The target is an N-acetyltransferase domain-containing protein from Streptomyces, and the sequence used here may represent only one of its domains. Its site combined helical segments, several strands and the loops around them, presenting a mixture of charged, polar and nonpolar side chains to a 65-residue minibinder.

Target sequence: MTTPHPHAVRGDAEQQTIHDCSLLLRSAVAADVPAVEALHTRCSPHTLYRRYHAPVHGAPRMLLKHFLAGHSDYFVVTTPSSQAIALGEFAPATRGQQPQLALMVEDAWQRRGIGTWLTRRILHTAARARLRTVYADVLGENAPALQHFHGFGGVVQSWEQGTAQLAIPVAEQDTPLQDHDGPMAKPAAAT

Starting binder: MKISRYMKSQIVRGASYDDPDQEFSEGNIKPTDEVDNDDGTTTVTFTITSGDKSLSFDFDILKKN

In silico complex, binder last:
Amino acid sequence: MTTPHPHAVRGDAEQQTIHDCSLLLRSAVAADVPAVEALHTRCSPHTLYRRYHAPVHGAPRMLLKHFLAGHSDYFVVTTPSSQAIALGEFAPATRGQQPQLALMVEDAWQRRGIGTWLTRRILHTAARARLRTVYADVLGENAPALQHFHGFGGVVQSWEQGTAQLAIPVAEQDTPLQDHDGPMAKPAAAT
Amino acid sequence: MKISRYMKSQIVRGASYDDPDQEFSEGNIKPTDEVDNDDGTTTVTFTITSGDKSLSFDFDILKKN
């Protein structure tokens, strides 16, 4: 009998229990569009502004287009009832654009380690693509996000009137066969 | 409407996906339309050009001023 891990879809899915809820982190697929749209409806205007740097209403059409076309890697965190509560994006380099990440966590789920979980997944994806650096654009007023990415070794590379571009290093520490659960998650060792 | 640096980068990125052989620049983005909707949102359109190519991108925003 193999190790009693949570059921994962072909090694893509990760499971964590956060705040008494069993959450699943996985690659997003086209069938997730309604859940992604519902996530945006539940997010506050403040959360949406911090994600998109604009007072957008609902999921931007451009995000949905790129989601369906598969130009970026998207990740969702879902509840057991399949409600999406967070969305991560890893956008590869394009002509004139550096590789980029962005993430959004539903207001009620913020500050519970979900952003960390998404960031680790995105940086792992970037490492498999053999990148050394991934970038994030963060509003200067978004102190939680600035502190969050600083904890991942992010450094401000430039400022443009209220917006920081952070350069976040990609670590090449783990092999594909390594297990990251259990005792290695002790807070004192990780901070 | 004033467009953030982040939104400019997303427009360039989107244009590069739609026409990967063309080089697009943030300096070539202009607002080209703004339409108020029945639900209190406003649809704003930005157009990016490169040579003879032109692509447009829409955003729904809450513009209450």

All complex structures were predicted, and every effect on binding was judged from those models, not from experiment. In each round, a set of binder replacements was compared with the parent sequence, meaning the best design up to that point.

## Round 1: positions 5, 61 and 62

R5Y/I61L/L62I was strongly disfavored by the calculation. In the parent, Arg5 of the binder's first helix formed a salt bridge with target Glu160, while Ile61 and Leu62 of its third strand lay against the target loop at Pro55 and His57. Tyrosine removed the charge, and the other replacements shifted side-chain branching. The variant could not be placed reliably on the target, so the cause remained unclear. The starting design stayed the parent.

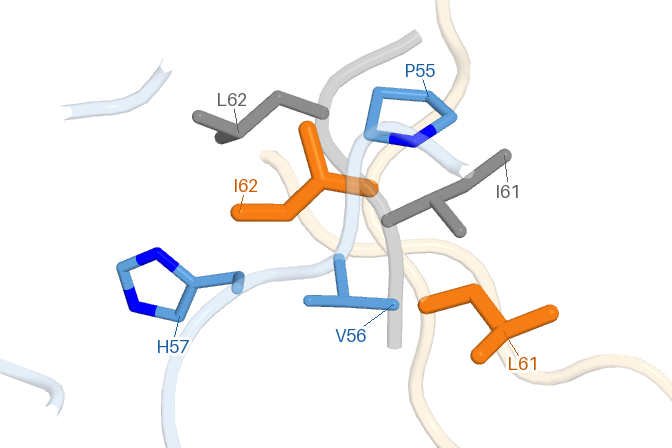
I61L/L62I overlaid on the parent's pose near target Pro55, Val56 and His57, with old side chains in gray, new ones in orange and target residues in blue. Only one of the repeated predictions is pictured each time, with dashes for its possible hydrogen bonds; the discussion ignores those that don't recur across predictions.

## Round 2: positions 6, 13 and 23

Y6L/R13S/E23Q was expected to reduce affinity sharply and was discarded. Binder Tyr6 had hydrogen-bonded to target Arg51 and packed against Tyr52, His53 and Asp137. Binder Arg13 had reached the backbone of target Pro92 and Gln98, and loop residue Glu23 had rested on target Arg95. Leucine lacks a hydroxyl and serine lacks arginine's reach, which may explain why no convincing complex emerged.

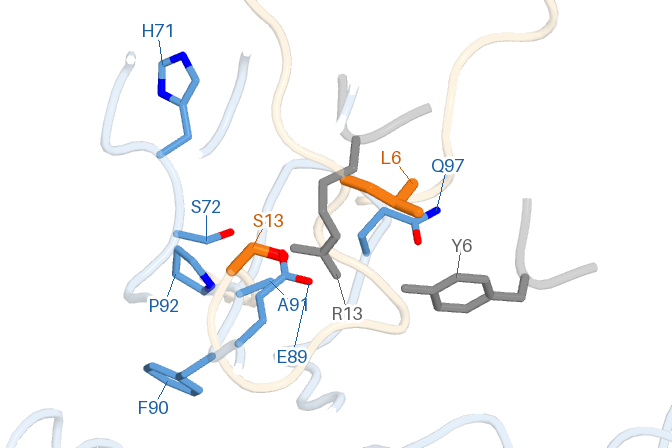
R13S/Y6L overlaid on the parent's pose, with target residues including His71, Ser72, Ala91 and Pro92.

## Round 3: positions 4, 5, 9 and 23

The calculation heavily disfavored S4A/R5Y/S9A/E23K, leaving the parent in place. Alanine removed the hydroxyl of binder Ser4, which had hydrogen-bonded to the target His53 backbone, whereas Ser9 had made little contact. The charge at binder position 5 was lost again, and Lys23 put a positive charge where glutamate had met target Arg95. With no dependable pose, these liabilities could not be separated.

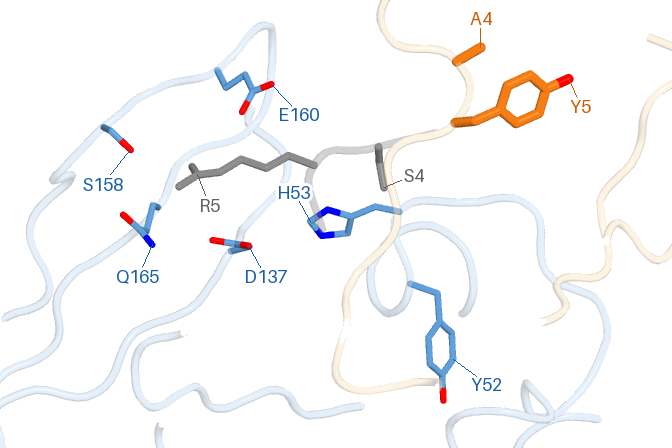
R5Y/S4A overlaid on the parent's pose near target His53, Asp137, Glu160 and Gln165.

## Round 4: positions 9, 17 and 23

S9K/Y17D/E23D was predicted to be highly deleterious and was dropped. Binder Tyr17, on the first helix, had covered target His66, His71 and Thr94, a surface that a short, charged aspartate would probably fill poorly. Position 9 also became longer and positive, and position 23 shorter. The binding mode was too uncertain to single out any of them.

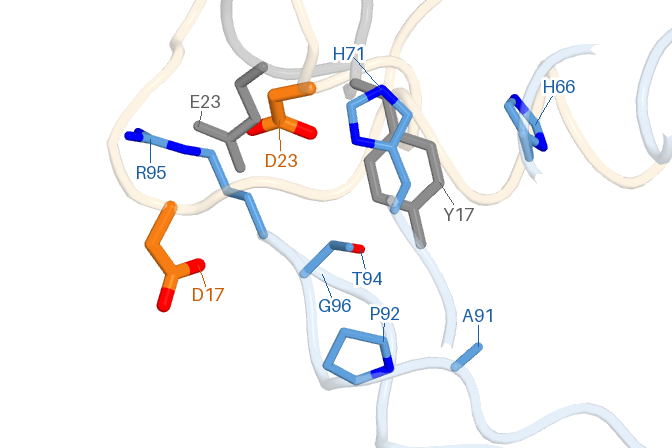
Y17D/E23D overlaid on the parent's pose near target His66, His71, Thr94 and Arg95.

## Round 5: positions 11, 41, 59 and 61

For I11M/T41S/F59Y/I61Q, a large loss of affinity was predicted, and the parent was retained. Binder Ile11 had only grazed target Met62, but strand residues Thr41, Phe59 and Ile61 had packed on target His57, Met62 and Pro55, respectively. Making these strand positions more polar may have weakened the contact surface, although there was no trustworthy pose to check.

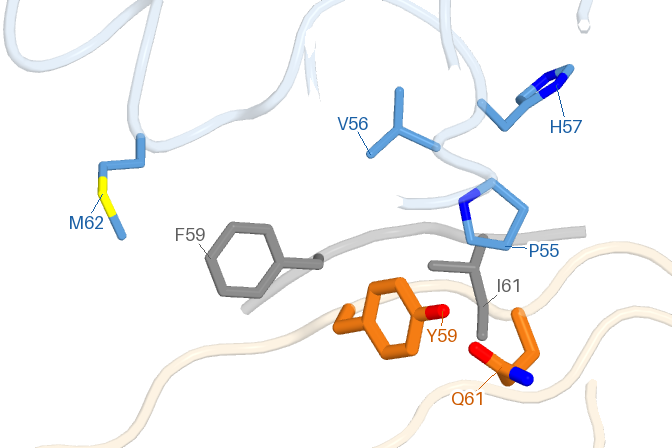
F59Y/I61Q overlaid on the parent's pose beside target Pro55, Val56, His57 and Met62.

## Round 6: positions 9, 14, 16 and 62

S9K/G14A/S16T/L62I was expected to enhance affinity and became the parent sequence. Where serine had hardly reached the target, binder Lys9 formed a salt bridge with target Asp137. Ala14 added a methyl group against target Met62, and alanine also generally stabilizes a helix relative to glycine. Binder Thr16 remained peripheral, and Ile62 preserved the backbone pairing with target Pro55. The new contacts at positions 9 and 14 were plausible sources of the gain, though neither was tested alone.

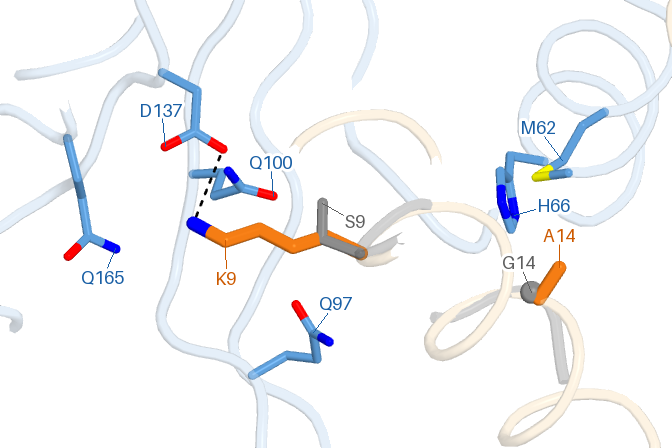
S9K/G14A with nearby target residues including Met62, His66, Gln97 and Asp137.

## Round 7: positions 12, 58 and 61

V12L/D58L/I61S was disfavored by the calculation and set aside. Binder Leu12 still touched target Gln97, and Leu58 gained packing on target Arg61. Binder Ser61 stayed against target Pro55 but offered less nonpolar surface than isoleucine. Elsewhere, binder Ser4 lost its hydrogen bond to target His53, and Tyr6 its contact with target Asp137. These losses apparently outweighed the gains, including new hydrogen bonding from binder Gln10 to target His66.

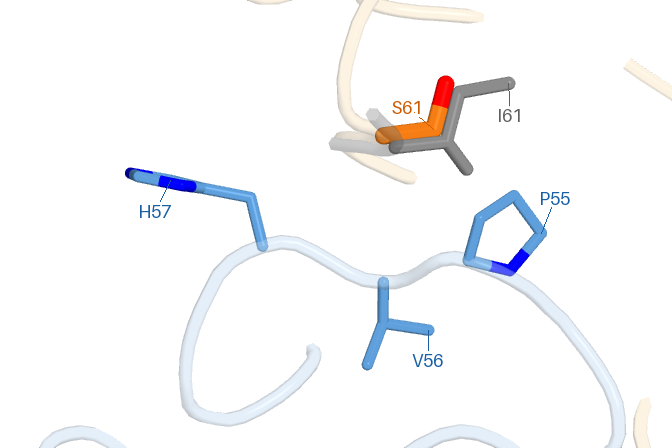
I61S beside target Pro55, Val56 and His57.

## Round 8: positions 7, 17 and 57

M7L/Y17N/F57Y was predicted to be neutral, so the parent did not change. Binder Leu7, like methionine, only brushed target Tyr52 and Ala54. Asn17 kept contact with target His71 but gave up His66, Thr94 and tyrosine's hydrogen bond to the His71 backbone. Binder Tyr57 no longer settled on target Met62. The modest consequence suggested that these contacts were dispensable here, or partly offset by new packing of binder Arg13 on target Thr94.

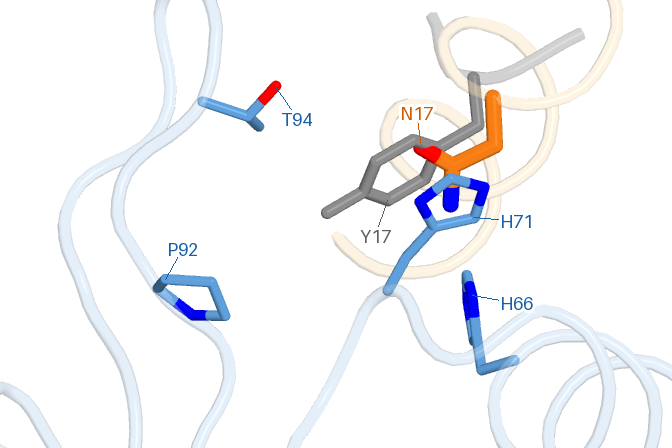
Y17N near target His66, His71, Pro92 and Thr94.

## Round 9: positions 3, 8 and 23

A reduction in affinity was expected for I3L/K8M/E23Q, which was not kept. Binder Ile3 and Lys8 had been marginally in touch with target Gln161, and their replacements made no stable contact. Binder Gln23 skimmed target Arg95 as glutamate had. Removing charges may have mattered, but the contacts did not explain the decline.

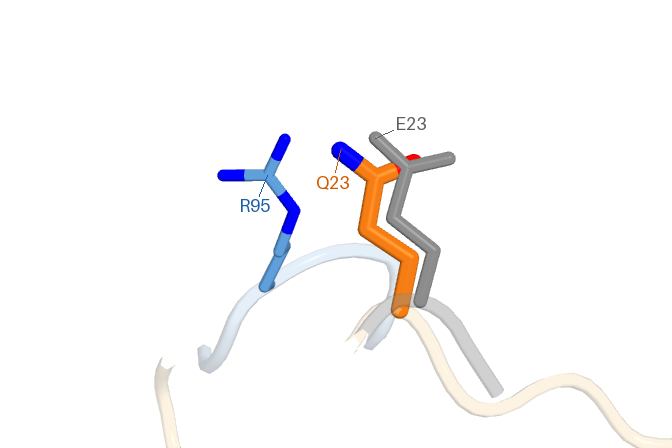
E23Q next to target Arg95.

## Round 10: positions 5, 18 and 61

The calculation favored R5Y/D18E/I61L, and all three replacements were carried forward. Binder Tyr5 traded arginine's salt bridge for broad packing across target Glu160, Gln161, Thr163 and Gln165, with a hydrogen bond to Gln165. A flat ring tipped with a hydroxyl seemed well suited to this polar strand surface. Binder Glu18 maintained the salt bridge to target Lys65, and Leu61 extended its packing from target Pro55 to Val56.

R5Y, I61L and L62I, strongly disfavored together in round 1, were now all in the parent. Their predicted effect evidently depended on the surrounding sequence.

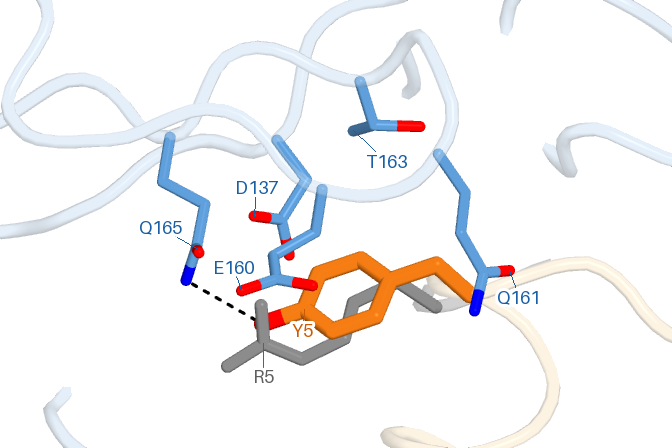
R5Y among target Asp137, Glu160, Gln161, Thr163 and Gln165.

## Round 11: positions 17, 22 and 42

Y17L/Q22V/T42A was predicted to be beneficial and became the new parent. Binder Leu17 retained packing on target His71 and Thr94 while losing His66 and the hydrogen bond to the His71 backbone. Binder Arg13 now hydrogen-bonded to that backbone and to target Ser72, perhaps because the smaller neighbor left it room. In the binder loop, Val22 gained a main-chain hydrogen bond to target Arg95, possibly through a change in loop shape. Binder Ala42 stayed off the interface, and no single replacement could be credited.

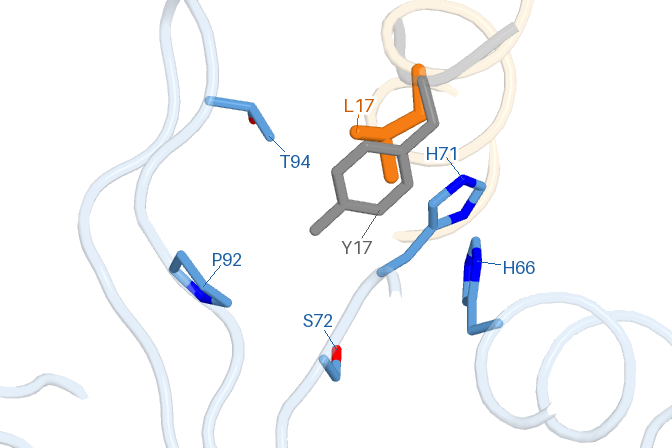
Y17L near target His66, His71, Ser72 and Thr94.

## Round 12: positions 33, 63 and 64

D33K/K63I/K64P was expected to leave affinity essentially unchanged and was not adopted. Position 33 lay in the binder's first strand and the others in its terminal loop. None engaged the target consistently before or after, which probably explained the tolerance of even a charge reversal.

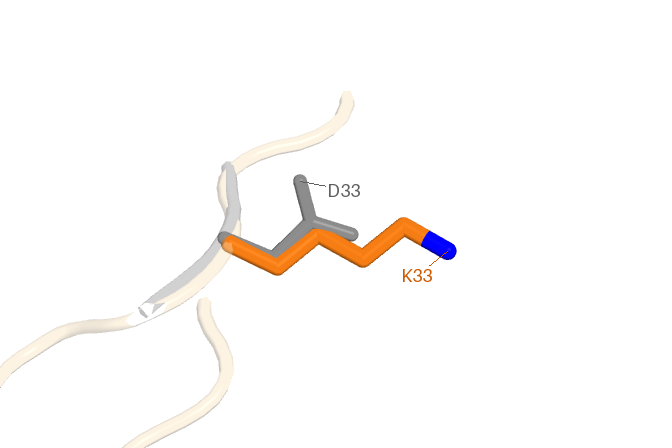
D33K, with no target residue close enough to be drawn.

## Round 13: positions 7, 57 and 58

The calculation was indifferent to M7L/F57Y/D58E, and the parent stood. Binder Leu7 packed on target Ala54, Tyr57 on target Met62, and Glu58 kept the salt bridge with target Arg61. Each conservative replacement thus reproduced its predecessor's role, although binder Ile62 lost contact with target Val56.

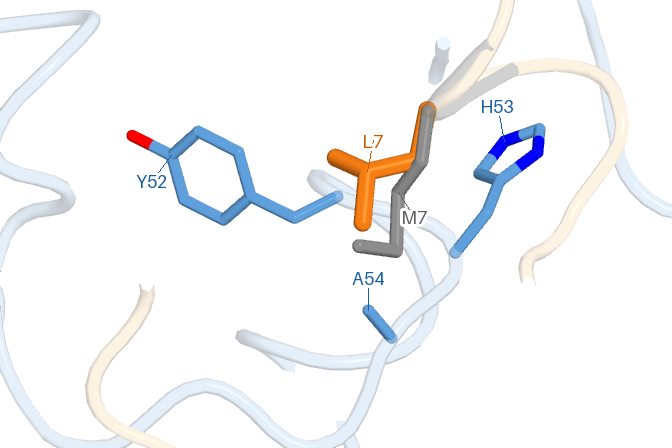
M7L beside target Tyr52, His53 and Ala54.

## Round 14: positions 4, 17 and 59

S4M/L17N/F59Y was predicted to be deleterious and was rejected. Binder Met4 could not reproduce serine's hydrogen bond to target His53. Asn17 lost target Thr94, while Tyr59 still packed on target Met62. Binder Arg13 switched from target His71 and Ser72 to Pro92 and Gln97, and Val22 lost its bond to target Arg95. Since Asn17 had been tolerated in round 8, the penalty may have come from position 4 or from undoing the arrangement gained in round 11.

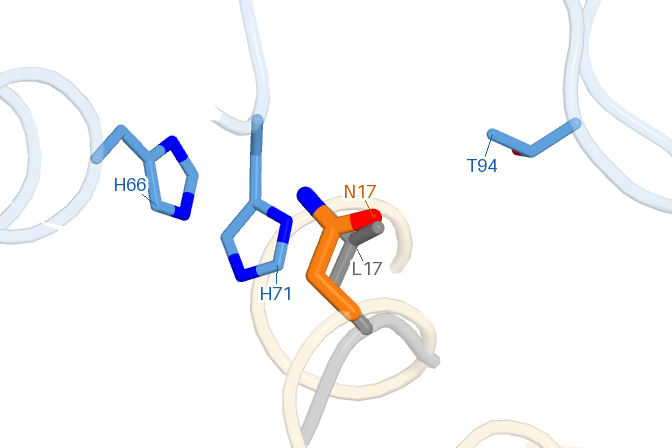
L17N near target His66, His71 and Thr94.

## Round 15: positions 6, 9, 12 and 21

Y6E/K9N/V12Y/D21W was expected to reduce affinity greatly and was not carried forward. Binder Glu6 formed a salt bridge with target Arg51 but brought a negative charge close to target Asp137. At the same time, Asn9 offered Asp137 only a hydrogen bond in place of lysine's salt bridge. Binder Tyr12 packed on target Gln97, and Trp21 found no lasting partner. The altered charge balance around target Asp137 was the likeliest explanation.

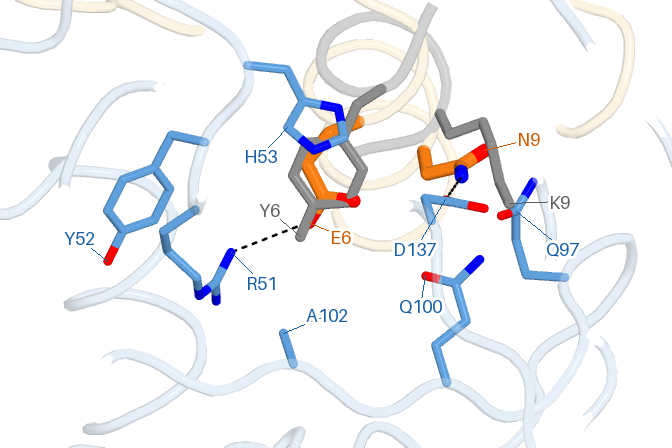
Y6E/K9N among target Arg51, Tyr52, His53, Gln97 and Asp137.

## Round 16: positions 5, 9 and 13

A steep drop in predicted affinity accompanied Y5E/K9A/R13Y, so the parent remained. Binder Glu5 faced the like charge of target Glu160 and lost Thr163 and Gln165. Ala9 was too short to reach target Asp137 or Gln97. Binder Tyr13 packed on target His66, Thr94 and Gln97 and still bonded to Ser72, but not to the His71 backbone. Again, added negative charge and a missing lysine probably suited the acidic part of the site poorly.

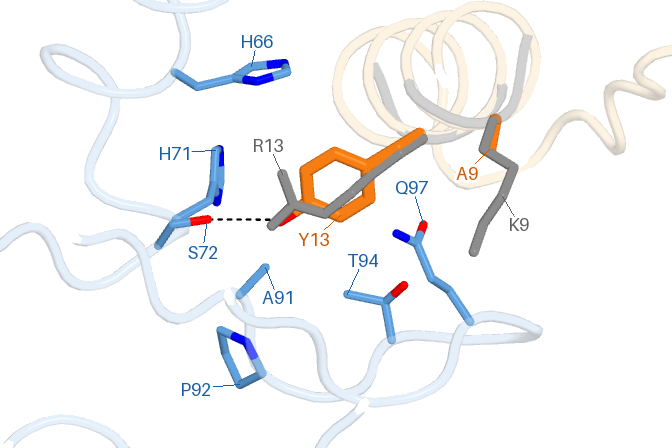
R13Y/K9A near target His66, His71, Ser72, Thr94 and Gln97.

## Round 17: positions 18, 59 and 61

E18D/F59Y/L61F was predicted to be neutral and did not displace the parent. Binder Asp18 still paired with target Lys65, Tyr59 with target Met62, and Phe61 with target Pro55 and Val56. These positions appeared to accept changes in size provided that the charge or packing surface was preserved.

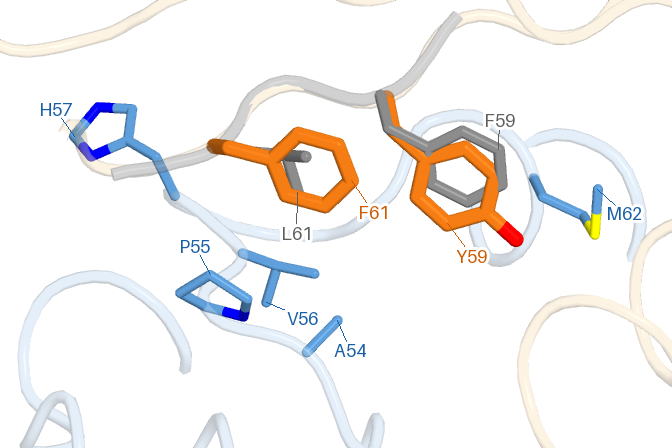
L61F/F59Y beside target Pro55, Val56, His57 and Met62.

## The resulting design

The best design was the round 11 sequence, carrying R5Y/S9K/G14A/S16T/Y17L/D18E/Q22V/T42A/I61L/L62I. It was strongly favored over the start by the calculation, and its interface was predicted with confidence.

Final binder: MKISYYMKKQIVRAATLEDPDVEFSEGNIKPTDEVDNDDGTATVTFTITSGDKSLSFDFDLIKKN

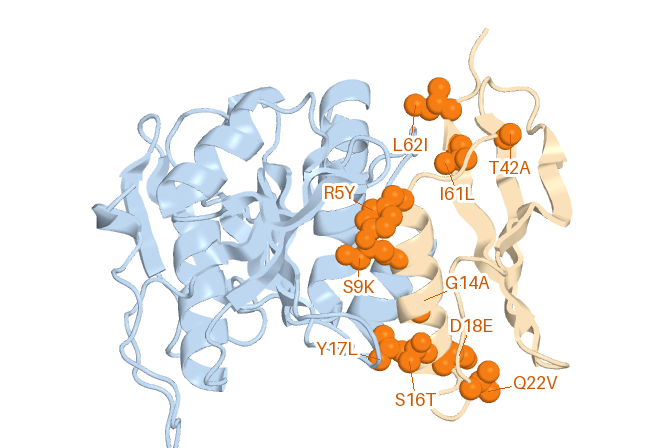
The whole final complex, with the target in pale blue, the binder in pale orange and side chains that differ from the start as orange spheres.

## What the target asks of a binder

The predictions favored an interface carried by the binder's first helix and third strand, although grouped replacements make each individual preference an inference. At the start of the helix, they favored serine at position 4 for the target His53 backbone, tyrosine at 5 across target Glu160 to Gln165, tyrosine at 6 against target Arg51 to His53, and lysine at 9 for target Asp137. Farther along, they favored arginine at 13 for target His71 and Ser72, alanine at 14 against target Met62, leucine at 17 on target His71 and Thr94, and either acidic residue at 18 for target Lys65. The following binder loop met target Arg95 through its backbone.

On the strand, the models favored backbone pairing of binder positions 60 and 62 with target His57 and Pro55, and acidic residues at 58 and 60 for target Arg61. Phenylalanine or tyrosine at 57 and 59 could cover target Met62, with leucine or phenylalanine at 61 on target Pro55 and Val56.

The calculation disfavored variants that placed acidic residues near target Asp137 or Glu160, removed binder Ser4, Tyr6, Lys9 or Arg13, or made position 61 polar. It also showed that a replacement disfavored in one combination could be part of a favored one in another.